User: The target is steroid delta-isomerase from Nocardioides. Its site is a largely hydrophobic pocket bordered by helices, strands and loops.

Target sequence: MGASRETILETIQKYVDLVATGSSADVVALYADGATLEDPVGSDVLTTREQIASFYGTLDGLEQSGRLLFARVAGNEAAFSFELATKAGDQTFTLAPIDVMTFDDDGRITSMRAFWSGEDMAVS

Starting nanobody: QVQLVESGGGLVQAGGSLRLSCAASGSISVMPGMGWYRQAPGKQREVVATSTMNGVTDYADSVKGRFTISRDNDKNTVDLQMNNLKPEDTADYYCRAIKWESSVNLYNYWGQGTQVTVSS

In silico complex, binder last:
């Protein structure tokens, strides 16, 4: 039996919170060994823990806030969107990607694909 | 990684014009925010003009009607046409580009700056 719907939703919320204001190490800890990451979809697929850690390590120095917009869970997979607002000078840049994830039986992420492009950004 | 190179600065008499150009190493059609900033000696860096990828422009009140920002997506340049220059416009001018490099990481890129001196 796979991870429960509740466990998957908790992992999604934790991901959004940690990406916005947490440490990169805590984000990486959500991933299973052997997991893959494709962000954005169409870019090189990252396949090692070292590559995934390097990817999230680039979050340092950002002033961000995030909130989960919606999530849909089906079996051991989910699609969700979150709004990430990043402050840069006197402007705030907002992106709301759609992520698709798969999960193992313990609720760790086994794959992540992020759907977004520069056209999806807003400035305020 | 995006590299930005400014050009066009120099010495000009008050009332004159200069055109600054910022060449980007990548496609600016996917850079949601680009702009020109300036920093005078002893002052904080301030926004001069911004341009979004969708063509929305904004200007500092002190330069409205005198400066015009423009993008050229084919040349990957962002230019600042500066007319009716005043001594108060004397500053280092910096090009800035904003780009999402991932769904979670927004990067600010800055050029090296170009000096504009407006003599009275």
């Amino acid at each position: 039996m796979g991870a429960s719907r509740e466990t998957i939703l908790e992992t999604i919320q934790k991901y959004v919170d940690l990406v916005a204001t947490g440490s990169s190490a805590d984000v990486v800890a959500l991933y299973a060994d052997g997991a893959t990451l494709e962000d954005p979809v169409g870019s090189d697929v990252l396949t090692t823990r070292e590559q995934i850690a390097s990817f999230y390590g680039t979050l340092d120095g950002l002033e961000q806030s995030g909130r989960l917009l919606f999530a849909r869970v089906a079996g051991n997979e989910a699609a969700f969107s979150f709004e990430l607002a990043t402050k840069a000078g006197d402007q705030t840049f907002t992106l709301a990607p759609i992520d698709v994830m798969t999960f193992d039986d313990d609720g760790r992420i086994t794959s992540m694909r992020a759907f977004w492009s520069g056209e999806d950004m807003a400035v305020s | 990684q995006v590299q930005l190179v400014e050009s066009g600065g120099g010495l000009v008499q008050a009332g004159g014009s200069l055109r600054l150009s910022c060449a980007a190493s990548g496609s600016i059609s996917v850079m949601p925010g680009m702009g020109w900033y300036r920093q005078a000696p002893g002052k904080q860096r301030e926004v001069v003009a911004t341009s979004t990828m969708n063509g929305v422009t904004d200007y500092a009140d002190s330069v409205k009607g005198r400066f015009t920002i423009s993008r050229d997506n084919d040349k990957n340049t962002v230019d600042l046409q500066m007319n009716n220059l005043k001594p108060e416009d004397t500053a280092d001018y910096y090009c800035r580009a904003i780009k999402w490099e991932s769904s979670v990481n927004l990067y600010n890129y800055w050029g090296q700056g170009t000096q504009v001196t407006v003599s009275s």

How do they meet?

Model: All structures and binding outcomes here are computed predictions, not measurements. Numbering runs sequentially along each chain. The binder's CDR3 dominates: S103 hydrogen-bonds to target D39, while W100, V104 and L106 cover mostly hydrophobic surfaces. Throughout, edited residues are the binder's, and the residues they touch are the target's.

User: Take W100->L, E101->F, S102->F and N108->F. W100 spans a patch including F93, W116 and M121, S102 touches F55, and the others graze the target. Is this mutant a predicted downgrade from the start?

Model: No, essentially a lateral move, so the start stays. The pose shifts and L100 keeps only W116. F102 reaches D39 and F108 meets A88 and F93, perhaps compensating.

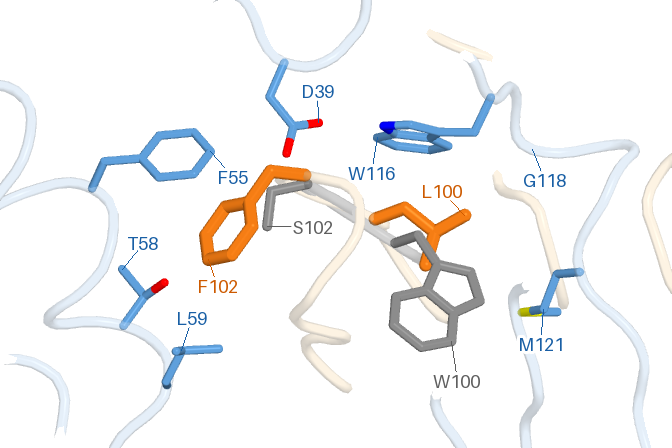
W100->L and S102->F near target D39, F55 and W116, with old side chains gray, new ones orange and target residues blue. These views use one predicted model apiece and draw its polar contacts as dashes; the description keeps to bonds found in a majority of the models.

User: S102->L and L106->E change residues lying against F55 and against T86 and F93, respectively. Upgrade or downgrade?

Model: A large predicted downgrade, with no reliable pose. A carboxylate beside F93 may be costly to bury.

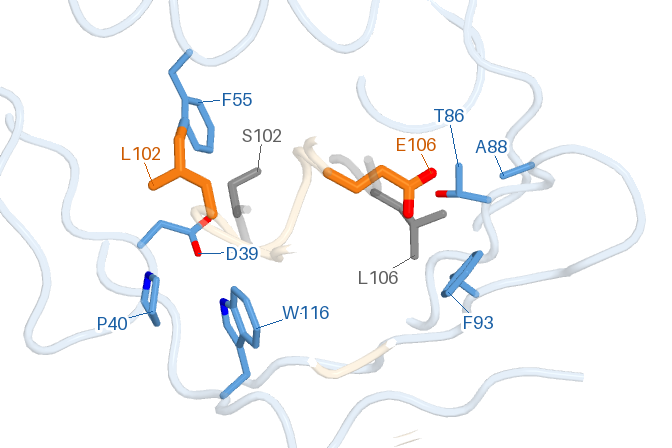
S102->L and L106->E near target F55, T86 and F93.

User: P32 touches M121, and S103 bonds to D39. Are P32->R and S103->Y predicted to improve things?

Model: No, a big step backward, and the binder's placement becomes uncertain. Tyrosine may crowd the space around D39.

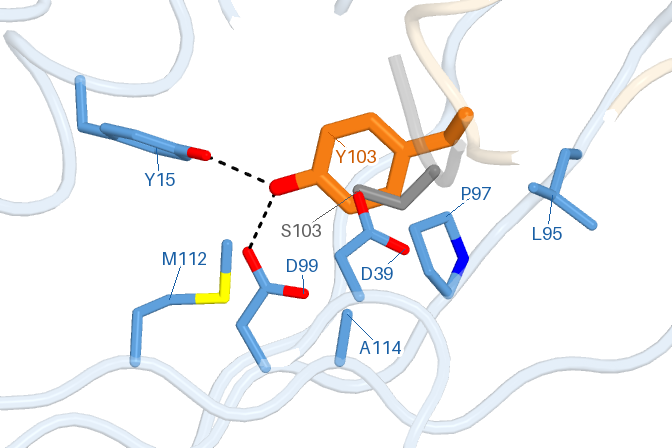
S103->Y near target Y15, D39 and P97.

User: Consider G33->I, T50->S, M53->F and Y107->K. M53 rests on G118, while the others only brush the target. Is that a downgrade?

Model: No, it is predicted to be about level. I33 gains F93 and V123, while the other three hold no steady contact, so gains and losses may cancel.

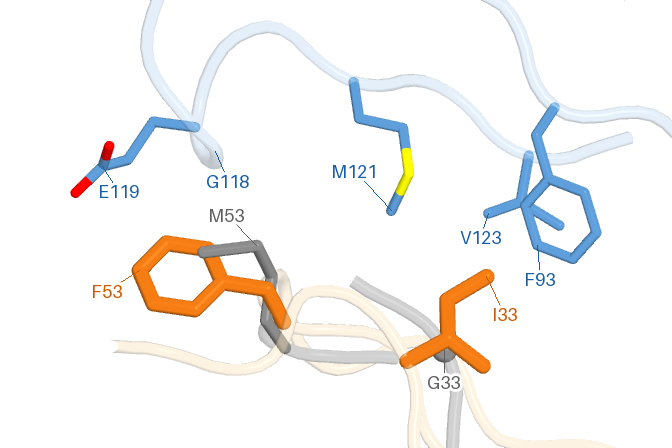
M53->F and G33->I near target F93, G118 and V123.

User: With P32 on M121 and N105 hydrogen-bonded to T58, which way do P32->V and N105->H move binding?

Model: Sideways, in the prediction. V32 adds G118, and H105 bonds to both T58 and the F55 backbone. The extra contacts bring no clear benefit.

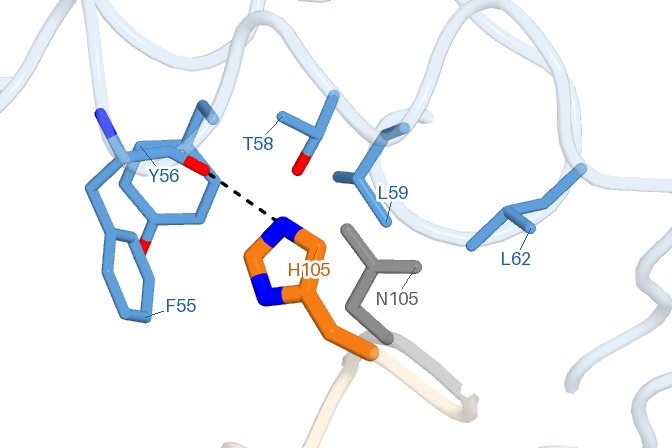
N105->H near target F55, T58 and L59.

User: Do T50->H, W100->M, S102->K and V104->W improve on the start? T50 grazes Q91, W100 covers the W116 patch, S102 meets F55, and V104 nestles among V19, F55, Y56, L59 and L84.

Model: No, predicted binding is far worse, without a dependable pose. Tryptophan may overfill valine's pocket, though the other edits could contribute.

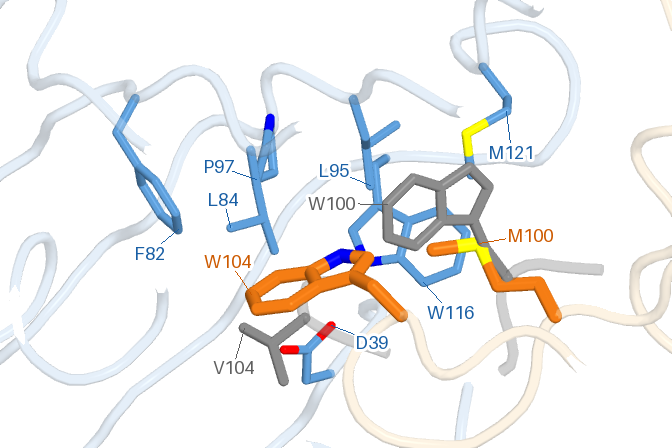
V104->W and W100->M near target L84, L95 and W116.

User: T50->S, I98->K, S103->N and L106->A alter a light touch on Q91, the D39 bonds and packing around F93. Should this count as a downgrade?

Model: Yes, a severe predicted one, with no settled pose. Disturbing the D39 bonds or the hydrophobic cover on F93 could explain it.

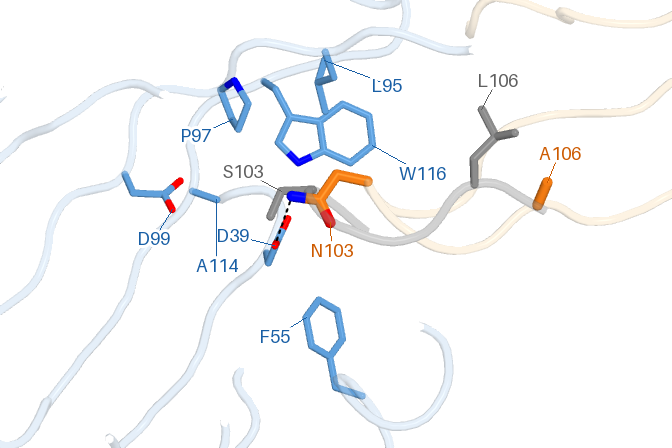
S103->N and L106->A near target D39, P97 and W116.

User: V104->T changes the pocket valine, and Y107->F a residue skimming T58. Better or worse?

Model: Neither, as modelled. T104 retains only V19 and L84, while F107 settles against T58, possibly offsetting the loss.

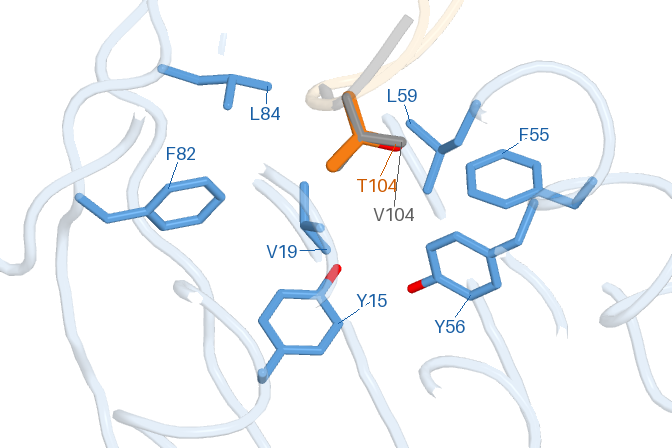
V104->T near target V19, F55 and L84.

User: R96 grazes A88, and S103 holds D39. Is R96->L with S103->W an expected improvement?

Model: No, a long step backward, leaving no trustworthy pose. Tryptophan is probably too bulky for serine's place. The start remains the best design so far.

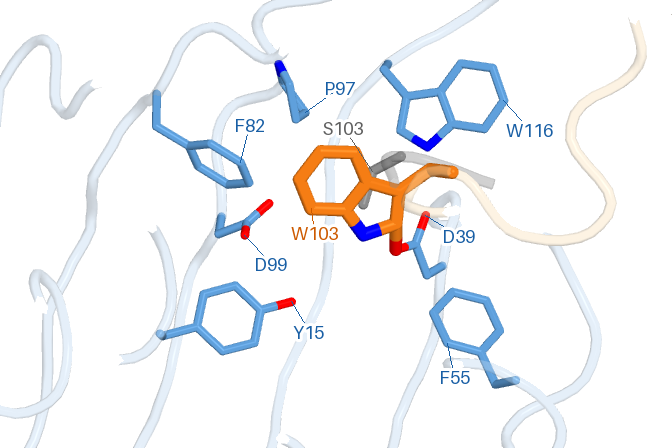
S103->W near target D39, P97 and W116.

User: V30 has no steady contact, whereas W100 touches L84, F93, T94, L95, W116 and M121. Is V30->Y with W100->R a downgrade?

Model: No, a large predicted upgrade, and both edits carry forward. In CDR1, Y30 lies against W116, G118 and M121, while R100 keeps L95, W116 and M121. The ring and arginine's long stem may share this patch well, but neither edit is isolated.

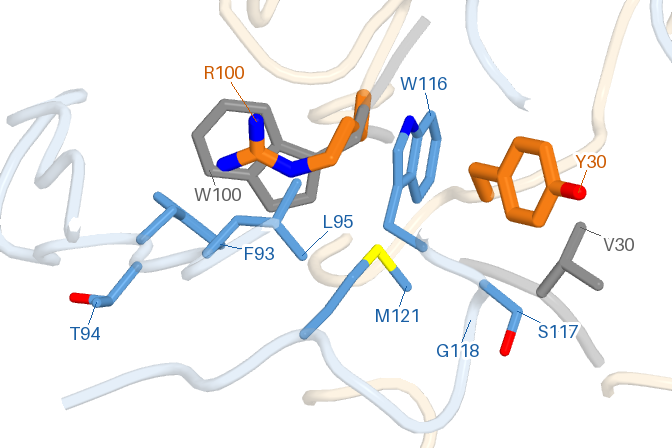
W100->R and V30->Y near target L95, W116, G118 and M121.

User: On that design, Y30->L and S103->K replace the ring on W116 and the serine at D39. Upgrade or downgrade?

Model: A steep predicted downgrade. K103 gains a salt bridge to D99 and a hydrogen bond to Y15, but serine's side-chain bond to D39 goes and L30 loses steady contact. Those losses, or burying lysine, may outweigh the gains.

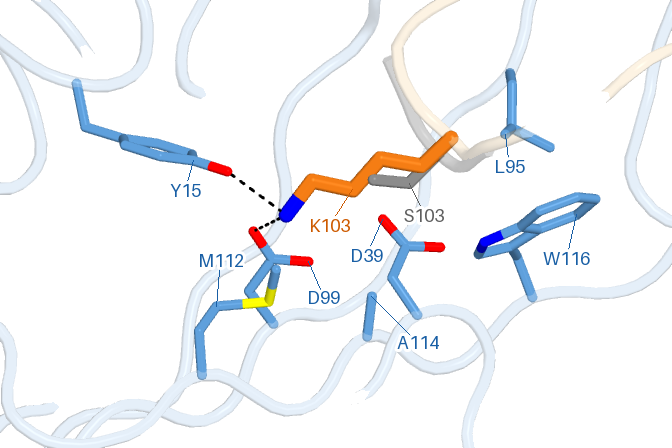
S103->K near target Y15, D39 and D99.

User: Y30 and R100 both touch W116 and M121. Do Y30->N and R100->Y improve on the best design so far?

Model: No, a predicted step backward. Y100 keeps arginine's partners while N30 holds none, suggesting that the missing ring at 30 matters.

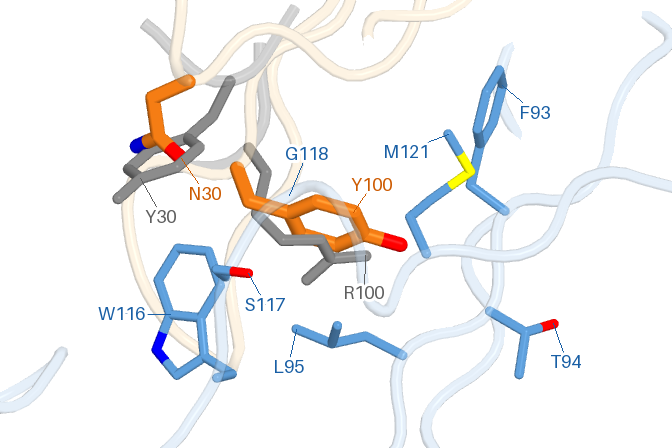
R100->Y and Y30->N near target L95, W116 and M121.

User: P32 touches F93 and M121, and L106 touches T86 and F93. Is P32->V with L106->M a downgrade?

Model: Yes, computed binding is worse. Both positions keep their partners and M106 adds M121, so the contacts offer no clear explanation.

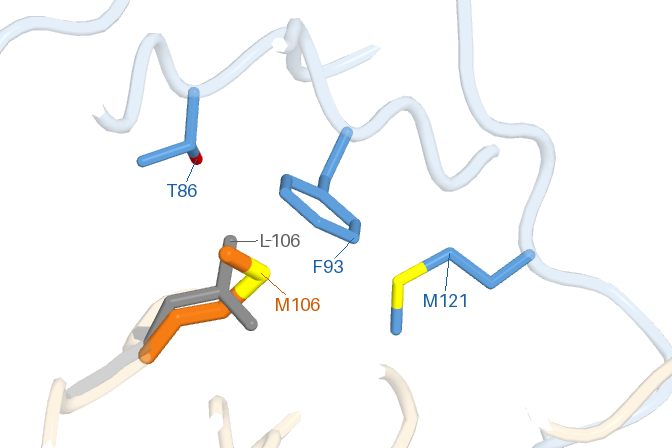
L106->M near target T86, F93 and M121.

User: R100 lies on L95, W116 and M121, and S102 on F55. Are R100->M and S102->T a gain or a loss?

Model: A large predicted loss. Their own contacts persist, but the binder's Y30 loses W116 and G118. Arginine may help position that tyrosine, although T102 could also be responsible.

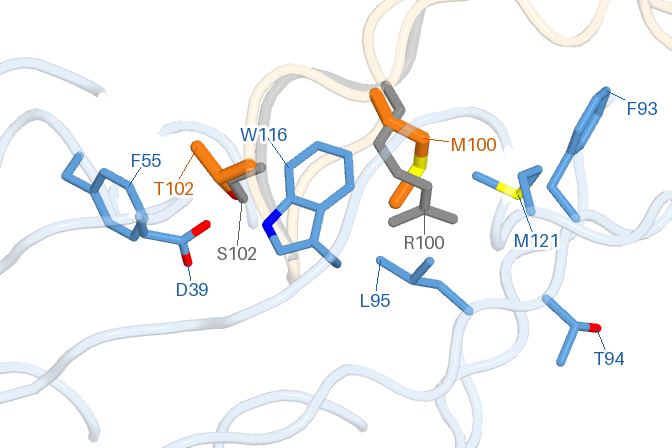
R100->M and S102->T near target F55, L95 and W116.

User: Y30->R and L106->H change the contacts around W116 and F93, respectively. Is an improvement predicted?

Model: No, a major setback, with no credible pose. Both surfaces probably prefer less polar partners.

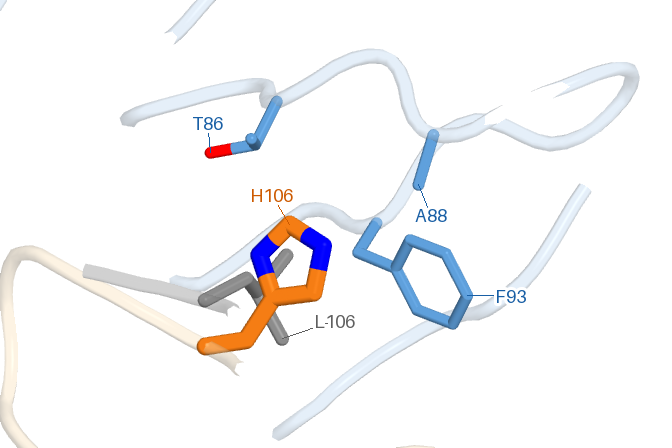
L106->H near target T86, A88 and F93.

User: Take M31->I, I98->V, N105->A and L106->I. M31 lacks steady contact, I98 and L106 touch F93, and N105 bonds to T58. Is this mutant a downgrade?

Model: No, a large predicted upgrade, making it the best design so far. I31 grazes M121, V98 and I106 keep F93, and A105 touches T58 without the hydrogen bond. The binder's V104 regains target F55 but loses F82 and L84. Branched side chains may steady the loops, though the contacts alone don't explain the gain.

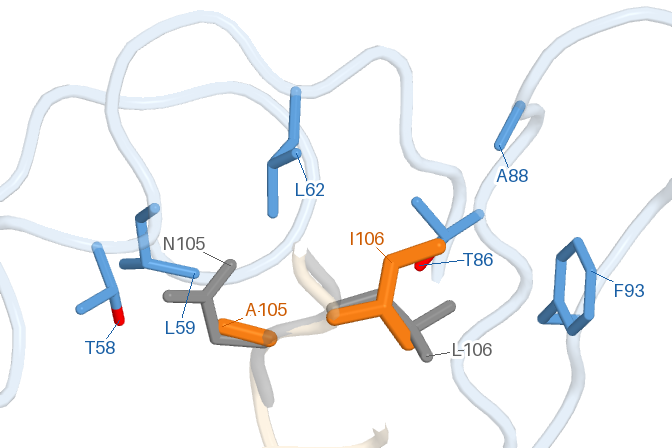
N105->A and L106->I near target T58, T86 and F93.

User: G33 only brushes F93, while V104 now touches V19, F55 and Y56. Is G33->L with V104->I an upgrade or a downgrade?

Model: A predicted upgrade, and both edits are kept. L33 rests against Q91 and F93, and I104 adds L59 while keeping its backbone bond to Q64. Each probably fills spare room.

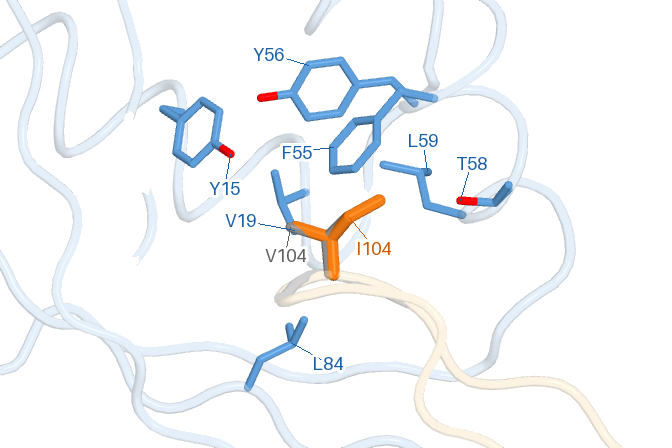
V104->I near target V19, F55, Y56 and L59.

User: Which design comes out best overall?

Model: The one combining V30->Y, M31->I, G33->L, I98->V, W100->R, V104->I, N105->A and L106->I. It is predicted to bind far better than the start, with a confidently modelled interface.

Final sequence: QVQLVESGGGLVQAGGSLRLSCAASGSISYIPLMGWYRQAPGKQREVVATSTMNGVTDYADSVKGRFTISRDNDKNTVDLQMNNLKPEDTADYYCRAVKRESSIAIYNYWGQGTQVTVSS

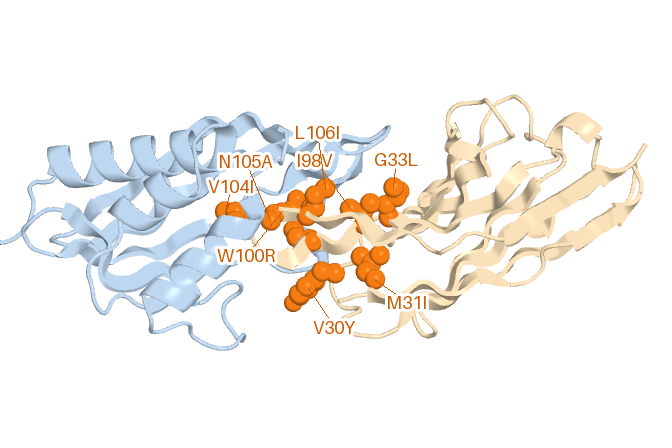
The final complex, with the target pale blue, the binder pale orange and side chains that differ from the start as orange spheres.

User: What does this target want from a binder?

Model: The predictions favor a compact CDR3 tip: serine at 103 to bond with target D39, and a medium aliphatic side chain at 104 against target V19, F55, Y56 and L59. Alanine suffices at 105. They also favor surrounding target F93 with the binder's P32, L33, V98 and I106, and covering target W116 and M121 with tyrosine at 30 and arginine at 100.

They disfavor replacing the binder's S103 or Y30, putting tryptophan at 104, or making 106 polar or very small. Because every mutant combines edits, these preferences for single positions remain inferences.